A nanobody against Clostridium ribosomal protein L7AE

This site on the large-subunit ribosomal protein L7AE posed a mixed chemical problem. A strand edge offered backbone hydrogen bonds, while the hydrophobic side chains beside it lay among polar and charged residues from the flanking helices. A binder had to cover the former without leaving the latter short of partners.

Target sequence: MKDRFISFLGITKKAGKVIEGYNKCEEALKKNSCYLIIVSQETSSNTKEKFERISNNKNIPMIVAYTSKDLSYALGKEGLNIIGIKDKSMANRLLQLWNGS

Starting nanobody: EVQLVESGGGVVQPGRSLRLSCAASGFAVSSGAMHWVRQAPGKGLEWIGNIFGKGMLLYNPSLKSLVTISRDDSTNTLYLQMNSLRAEDTAIYYCARRTGYVYTGGFDPRLKSWGKGTLVTVSS

Predicted starting complex, target first:
């Protein structure tokens, strides 16, 4: 499946603008250094609810999409369920690609 | 009490510009995603775009070159700038609040708080 969102996520990682994993993303949200959170569809409901609350409190969009496998392959790292984007313009491009799909 | 009041509509000639305002009360305009939506006579709702709390912007691709959304947090007001207006831009324009930032794909009915709308008529 061709997916421009997944392709640009890889570009975002190559630019050093991806935050990977539960703990790093939680920390980045608390420090206001995150502009978009992506959470895999199979992430536990407790974890989704936690990140939803933080994202809403910090006014940061959160996308619940893709499998952990899709995200992990895009980023070259196993077991990823929580991804953060630490660049505003790249987060905006990812949001535009999500909206356009 | 949450209230959204649109203003700035009226009759305008084709090719002209118009700026609509949405005054919000009962919440901060930065605390949720704020949207502009329009409805032309006899047509369904058309999403124009939104602004997120951190200022990121999305637009309907078909309207992106014609509109600009902005927000003034100090006056708690959302704006829609429209340029090069055409007869097909005649519509009631609504601002709307989405209280969450979570997107799961597909249709999302969480635009729950709406204003009464302001009518824009583009006529020669």
């Amino acid at each position: 499946m061709k997916d421009r969102f997944i392709s640009f996520l890889g570009i975002t990682k190559k630019a050093g603008k991806v935050i990977e994993g539960y703990n790093k993303c939680e920390e980045a949200l608390k420090k206001n250094s995150c502009y978009l959170i992506i959470v895999s569809q199979e992430t536990s409901s407790n974890t989704k609810e936690k990140f939803e609350r933080i994202s809403n409190n910090k006014n940061i969009p959160m996308i619940v999409a893709y499998t952990s496998k899709d995200l992990s392959y895009a980023l070259g790292k196993e077991g990823l369920n929580i991804i953060g984007i630490k660049d505003k313009s790249m987060a905006n491009r990812l949001l535009q690609l999500w909206n356009g799909s | 009490e949450v209230q959204l009041v649109e203003s700035g509509g009226g009759v305008v000639q084709p090719g002209r510009s118009l700026r609509l305002s949405c005054a919000a009360s009962g919440f901060a305009v930065s605390s949720g995603a704020m949207h502009w939506v329009r409805q032309a006579p006899g047509k369904g709702l058309e999403w124009i775009g939104n602004i997120f709390g951190k200022g990121m912007l999305l637009y309907n691709p078909s309207l992106k070159s014609l509109v600009t959304i902005s927000r003034d947090d100090s006056t708690n007001t959302l704006y829609l700038q429209m340029n090069s207006l055409r007869a097909e831009d005649t519509a009631i324009y609504y601002c709307a609040r989405r209280t969450g930032y979570v997107y799961t794909g597909g249709f999302d009915p969480r635009l729950k708080s709406w204003g009464k709308g302001t009518l824009v008529t583009v006529s020669s």

Every structure and binding effect described here was predicted by computation, and none was measured. Residues are numbered sequentially along each chain, without an antibody scheme.

At the start, the binder's CDR3 paired with the backbone of target Met62 and Val64, while CDR2 covered target Tyr35, Pro61 and the helix bearing Leu95. Each trial mutated the incumbent, the best binder up to that point.

Trial 1. Proline went in place of Gly53, which grazed target Asn59, and glutamine in place of Arg98, which had no stable target contact. The calculation favored the pair, and it became the incumbent. Neither position gained contacts, but binder Ser31 and Lys54 formed hydrogen bonds to target Asn59 and Asn32 respectively, and binder Tyr103 met target Pro61. Proline may have stiffened CDR2, though neither mutation was tested alone.

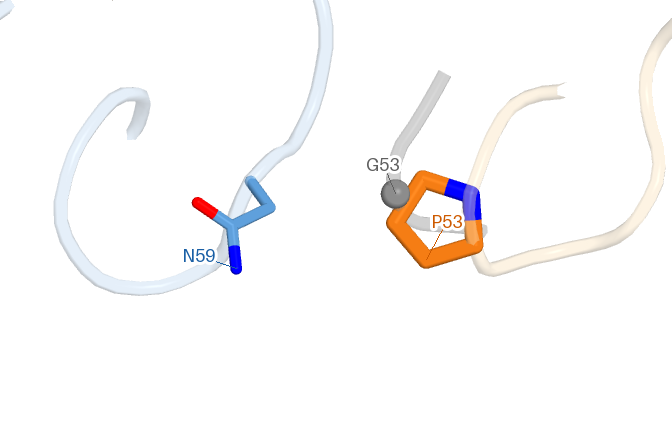
Proline in place of Gly53 beside target Asn59, with the old residue gray, the new one orange and the target blue. These views use one predicted model apiece and draw its polar contacts as dashes; the text counts only contacts that most of the models share.

Trial 2. Glutamate was put in place of Gly55, which brushed target Lys88, and valine in place of Tyr103, which lay against target Pro61 and made backbone hydrogen bonds with Met62 and Val64. The result was a large predicted loss. Glu55 formed a salt bridge with target Lys88, and Val103 reached target Ile63 and Leu95, but the Pro61 contact and Val64 bond disappeared. Poorer strand pairing may have outweighed the new charge pair, or the loop may have needed glycine's flexibility.

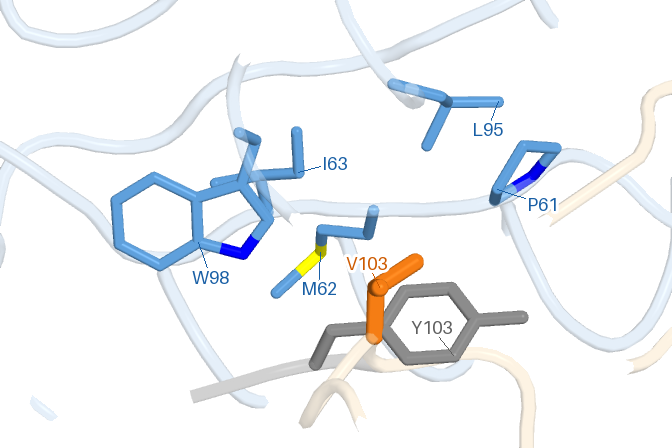
Valine in place of Tyr103, with target Pro61, Met62, Ile63, Leu95 and Trp98.

Trial 3. This variant had phenylalanine in place of Leu58, which rested on target Leu95 and Gln96, and asparagine in place of Gly106, which skimmed target Trp98. Computed binding went down sharply. No reliable bound structure emerged, so crowding by either larger side chain was only a possible explanation.

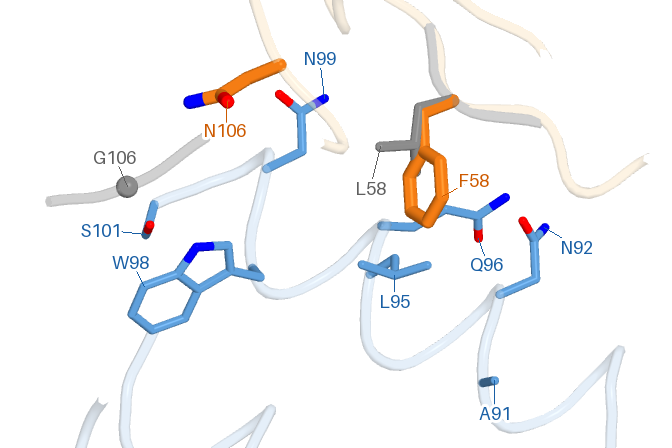
Phenylalanine in place of Leu58 and asparagine in place of Gly106, laid onto the earlier pose, with target Ala91, Asn92, Leu95, Gln96, Trp98, Asn99 and Ser101.

Trial 4. Arginine in place of Lys54 accompanied proline in place of the strand-pairing Tyr103. The lysine had touched target Tyr35 and Ile60 and hydrogen-bonded with Asn32 and Lys88. The variant was predicted to bind far worse and could not be placed with confidence. Proline lacks the amide hydrogen used in strand pairing, making it the likelier cause, though arginine could have contributed.

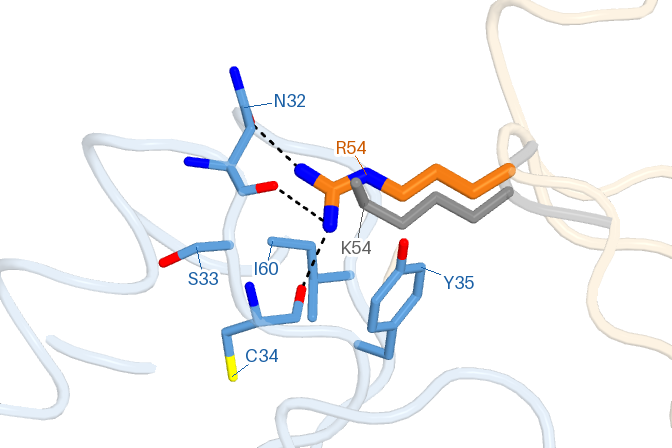
Arginine in place of Lys54, with target Asn32, Ser33, Cys34, Tyr35 and Ile60.

Trial 5. Leucine was tried in place of Phe107, a CDR3 residue lying against target Asn99. The calculation disfavored it. Leu107 held no lasting target contact, and binder Ser31 and Tyr101 lost contacts with target Asn59. The smaller side chain probably lacked the reach and flat face of an aromatic ring.

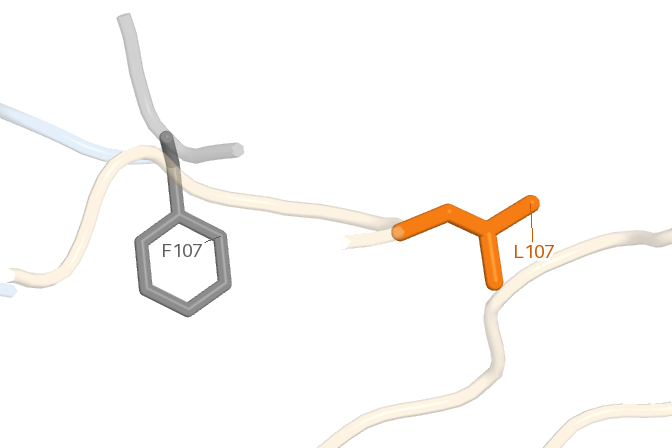
Leucine in place of Phe107, with the old binder laid onto the new pose.

Trial 6. Aspartate went in place of Tyr103, on the target strand, and lysine in place of Thr104, which touched target Val64. Together they were predicted to be very harmful. The model gave no dependable pose. Burying charges beside hydrophobic target Pro61 and Val64 would plausibly have been costly.

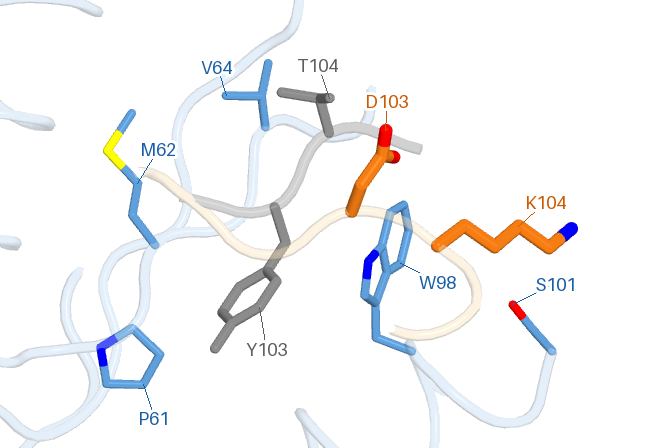
Aspartate in place of Tyr103 and lysine in place of Thr104, with target Pro61, Met62, Val64, Trp98 and Ser101.

Trial 7. The mutation was phenylalanine in place of Val102, which sat against target Glu52 and Met62. Computed binding went down steeply. Phe102 only grazed Met62, and neighboring binder Tyr101 lost its backbone bond to that residue. The ring was probably too bulky to let the strands lie together.

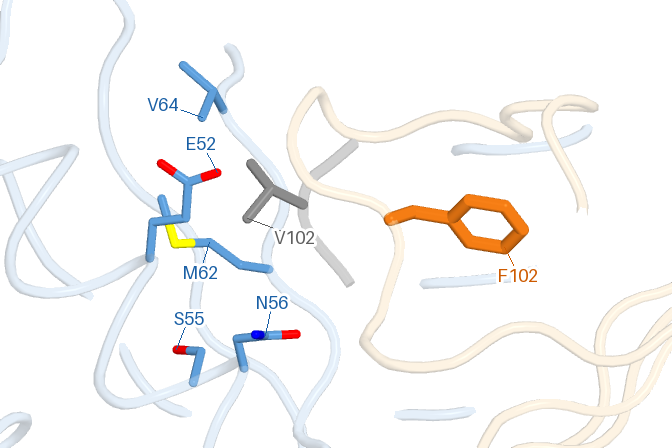
Phenylalanine in place of Val102, with target Glu52, Ser55, Asn56, Met62 and Val64.

Trial 8. Threonine in place of the same Val102 was combined with glutamate in place of Lys112, a CDR3 residue without steady target contact. The pair was predicted to be harmless but no better, so the incumbent stayed. Thr102 kept target Glu52 and lost Met62, while binder Tyr103 and Phe107 gained target Trp98. Threonine's valine-like size and branching likely preserved the fit.

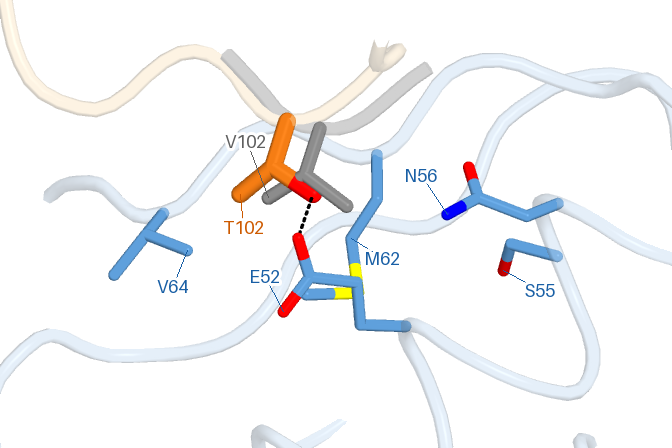
Threonine in place of Val102, with target Glu52, Ser55, Asn56, Met62 and Val64.

Trial 9. Leucine was put in place of Met56, which nestled among target Tyr35, Pro61, Ala91, Asn92 and Leu95. A large predicted loss followed. Leu56 retained all those neighbors and added target Lys88, so the contacts did not explain the result. Methionine's flexible, unbranched chain may simply have fitted better.

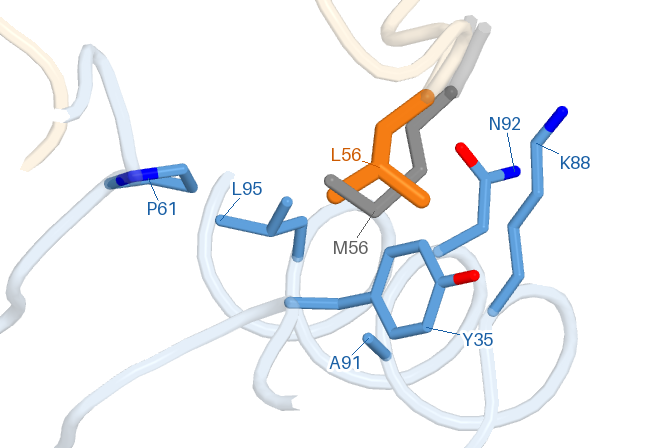
Leucine in place of Met56, with target Tyr35, Pro61, Lys88, Ala91, Asn92 and Leu95.

Trial 10. Serine in place of Lys54 and glutamate in place of Gly55 altered the stretch of CDR2 touching target Asn32, Tyr35, Ile60 and Lys88. The calculation strongly disfavored the pair and settled on no trustworthy pose. Glu55 had also featured in trial 2, casting suspicion on it, although serine could have given up useful packing.

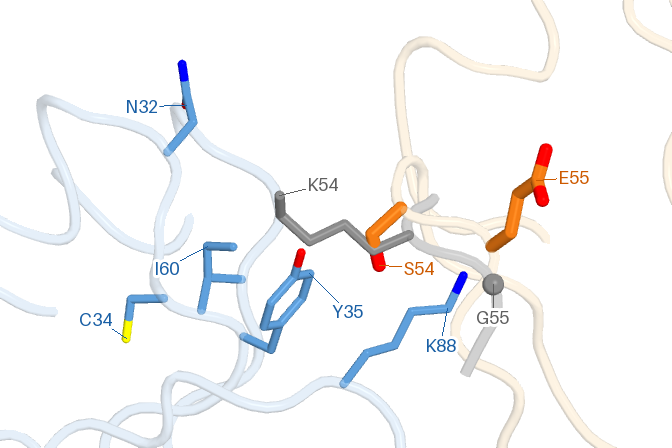
Serine in place of Lys54 and glutamate in place of Gly55, with target Asn32, Cys34, Tyr35, Ile60 and Lys88.

Trial 11. Tyrosine went in place of both Phe52, which covered target Pro61 and Leu95, and Phe107, which met target Asn99. Computed binding was about unchanged, and the incumbent was retained. Both rings kept their partners, suggesting that the added hydroxyls found room but offered little.

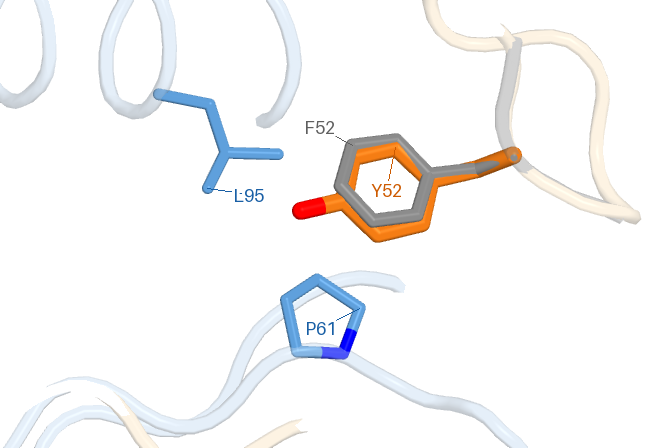
Tyrosine in place of Phe52, with target Pro61 and Leu95.

Trial 12. Histidine was tried in place of Leu58, which leaned on the target helix at Leu95 and Gln96. This variant was predicted to bind far worse, with no credible pose to inspect. Taken with trial 3, the result suggested that this spot suited an aliphatic side chain better than a ring.

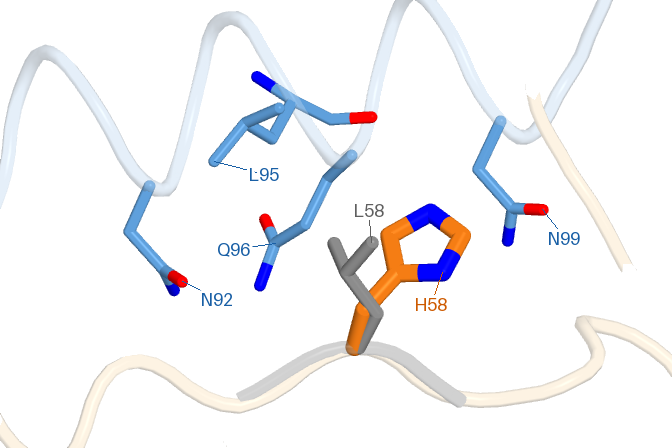
Histidine in place of Leu58, laid onto the earlier pose, with target Asn92, Leu95, Gln96 and Asn99.

Trial 13. Leucine in place of Tyr103 came with tyrosine in place of Thr104, where CDR3 ran along target Pro61, Met62 and Val64. The predicted loss was large, and the binder's placement was uncertain. Losing the ring at 103 or adding bulk at 104 could have upset the strand pairing.

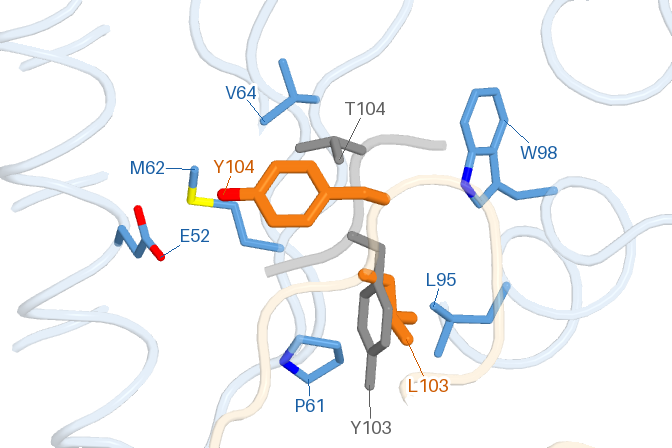
Leucine in place of Tyr103 and tyrosine in place of Thr104, with target Glu52, Pro61, Met62, Val64, Leu95 and Trp98.

Trial 14. Valine went in place of Lys54, whose side chain bonded to the backbone of target Asn32 and lay along Tyr35 and Ile60. The calculation was roughly indifferent, and lysine was kept. Val54 lost Asn32 and Ile60 but touched target Tyr35 and Lys88, keeping its backbone bond to the latter. Nonpolar packing apparently sufficed without the charge.

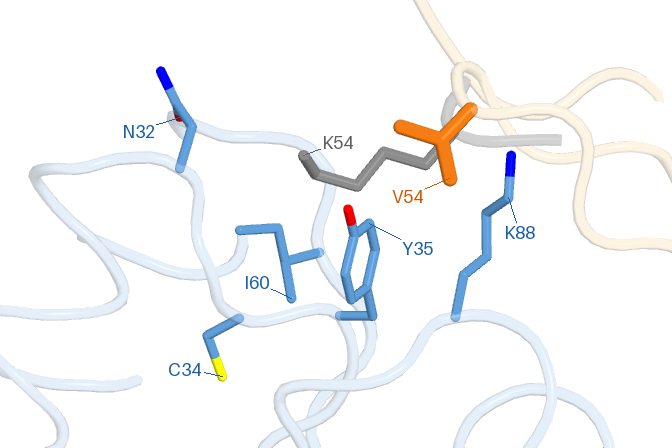
Valine in place of Lys54, with target Asn32, Cys34, Tyr35, Ile60 and Lys88.

Trial 15. Glutamine was put in place of Tyr59, whose backbone bonded to target Asn99, and glutamate in place of Lys112, which had no regular target partner. Computed binding went up, and both were carried forward. Gln59 kept the backbone bond and Glu112 gained no partner, leaving the improvement unexplained by contacts. Glu112 had also appeared in the neutral trial 8, but neither mutation was isolated.

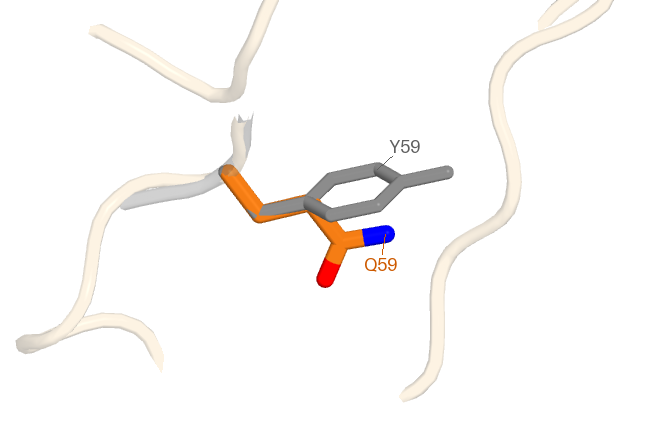
Glutamine in place of Tyr59 in the binder.

Trial 16. Tyrosine was tried in place of Gly32, a CDR1 residue in glancing contact with target Asn59. It was predicted to be helpful and joined the incumbent. Tyr32 still only brushed Asn59, while binder Met56 traded target Ala91 for Lys88. The contacts offered no clear cause, though replacing glycine may have steadied the loop.

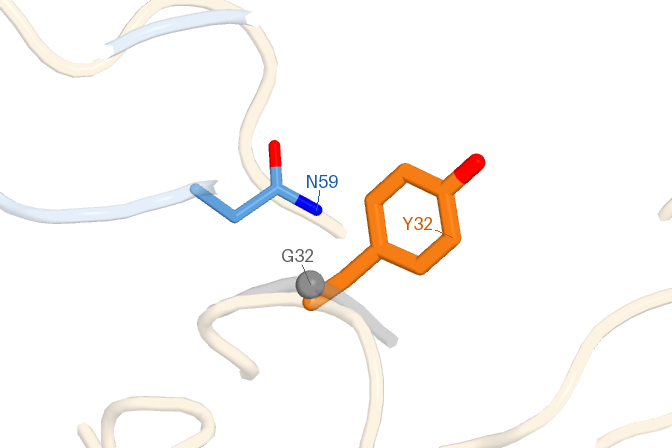
Tyrosine in place of Gly32, with target Asn59.

The best design overall carried Tyr32, Pro53, Gln59, Gln98 and Glu112. It was predicted to bind far better than the start, with a confidently modelled interface.

Final nanobody: EVQLVESGGGVVQPGRSLRLSCAASGFAVSSYAMHWVRQAPGKGLEWIGNIFPKGMLLQNPSLKSLVTISRDDSTNTLYLQMNSLRAEDTAIYYCARQTGYVYTGGFDPRLESWGKGTLVTVSS

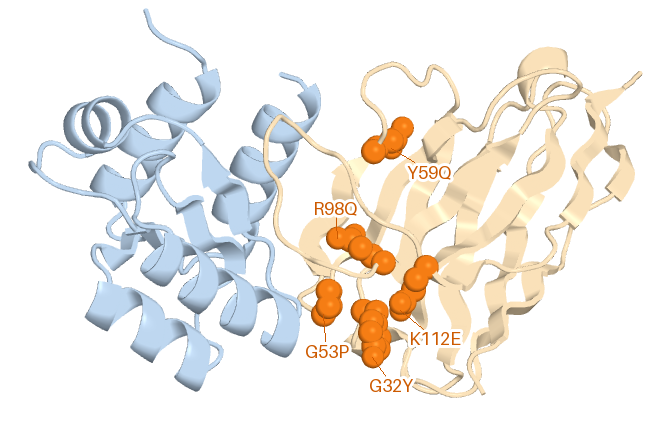
The final complex, with the target pale blue, the binder pale orange and the side chains that differ from the start as orange spheres.

The predictions favored a binder whose residues 101 to 104 ran along the target strand, with Tyr101 and Tyr103 supplying backbone bonds. Binder position 102 suited a small branched side chain, and every variant replacing Tyr103 fared much worse, although each carried a second mutation. Around target Pro61 and the Leu95 helix, the preferred binder residues were methionine at 56, leucine at 58 and aromatic rings at 52 and 107, with either lysine or valine at 54.

The calculations argued against bulk at binder position 102, leucine at 56 or 107, and histidine at 58. Paired mutations gave weaker grounds for avoiding charges at 103 and 104 and for keeping Gly55 and Gly106. The predicted gains all came from positions with little or no side-chain contact with the target, while the central packing residues were left in place.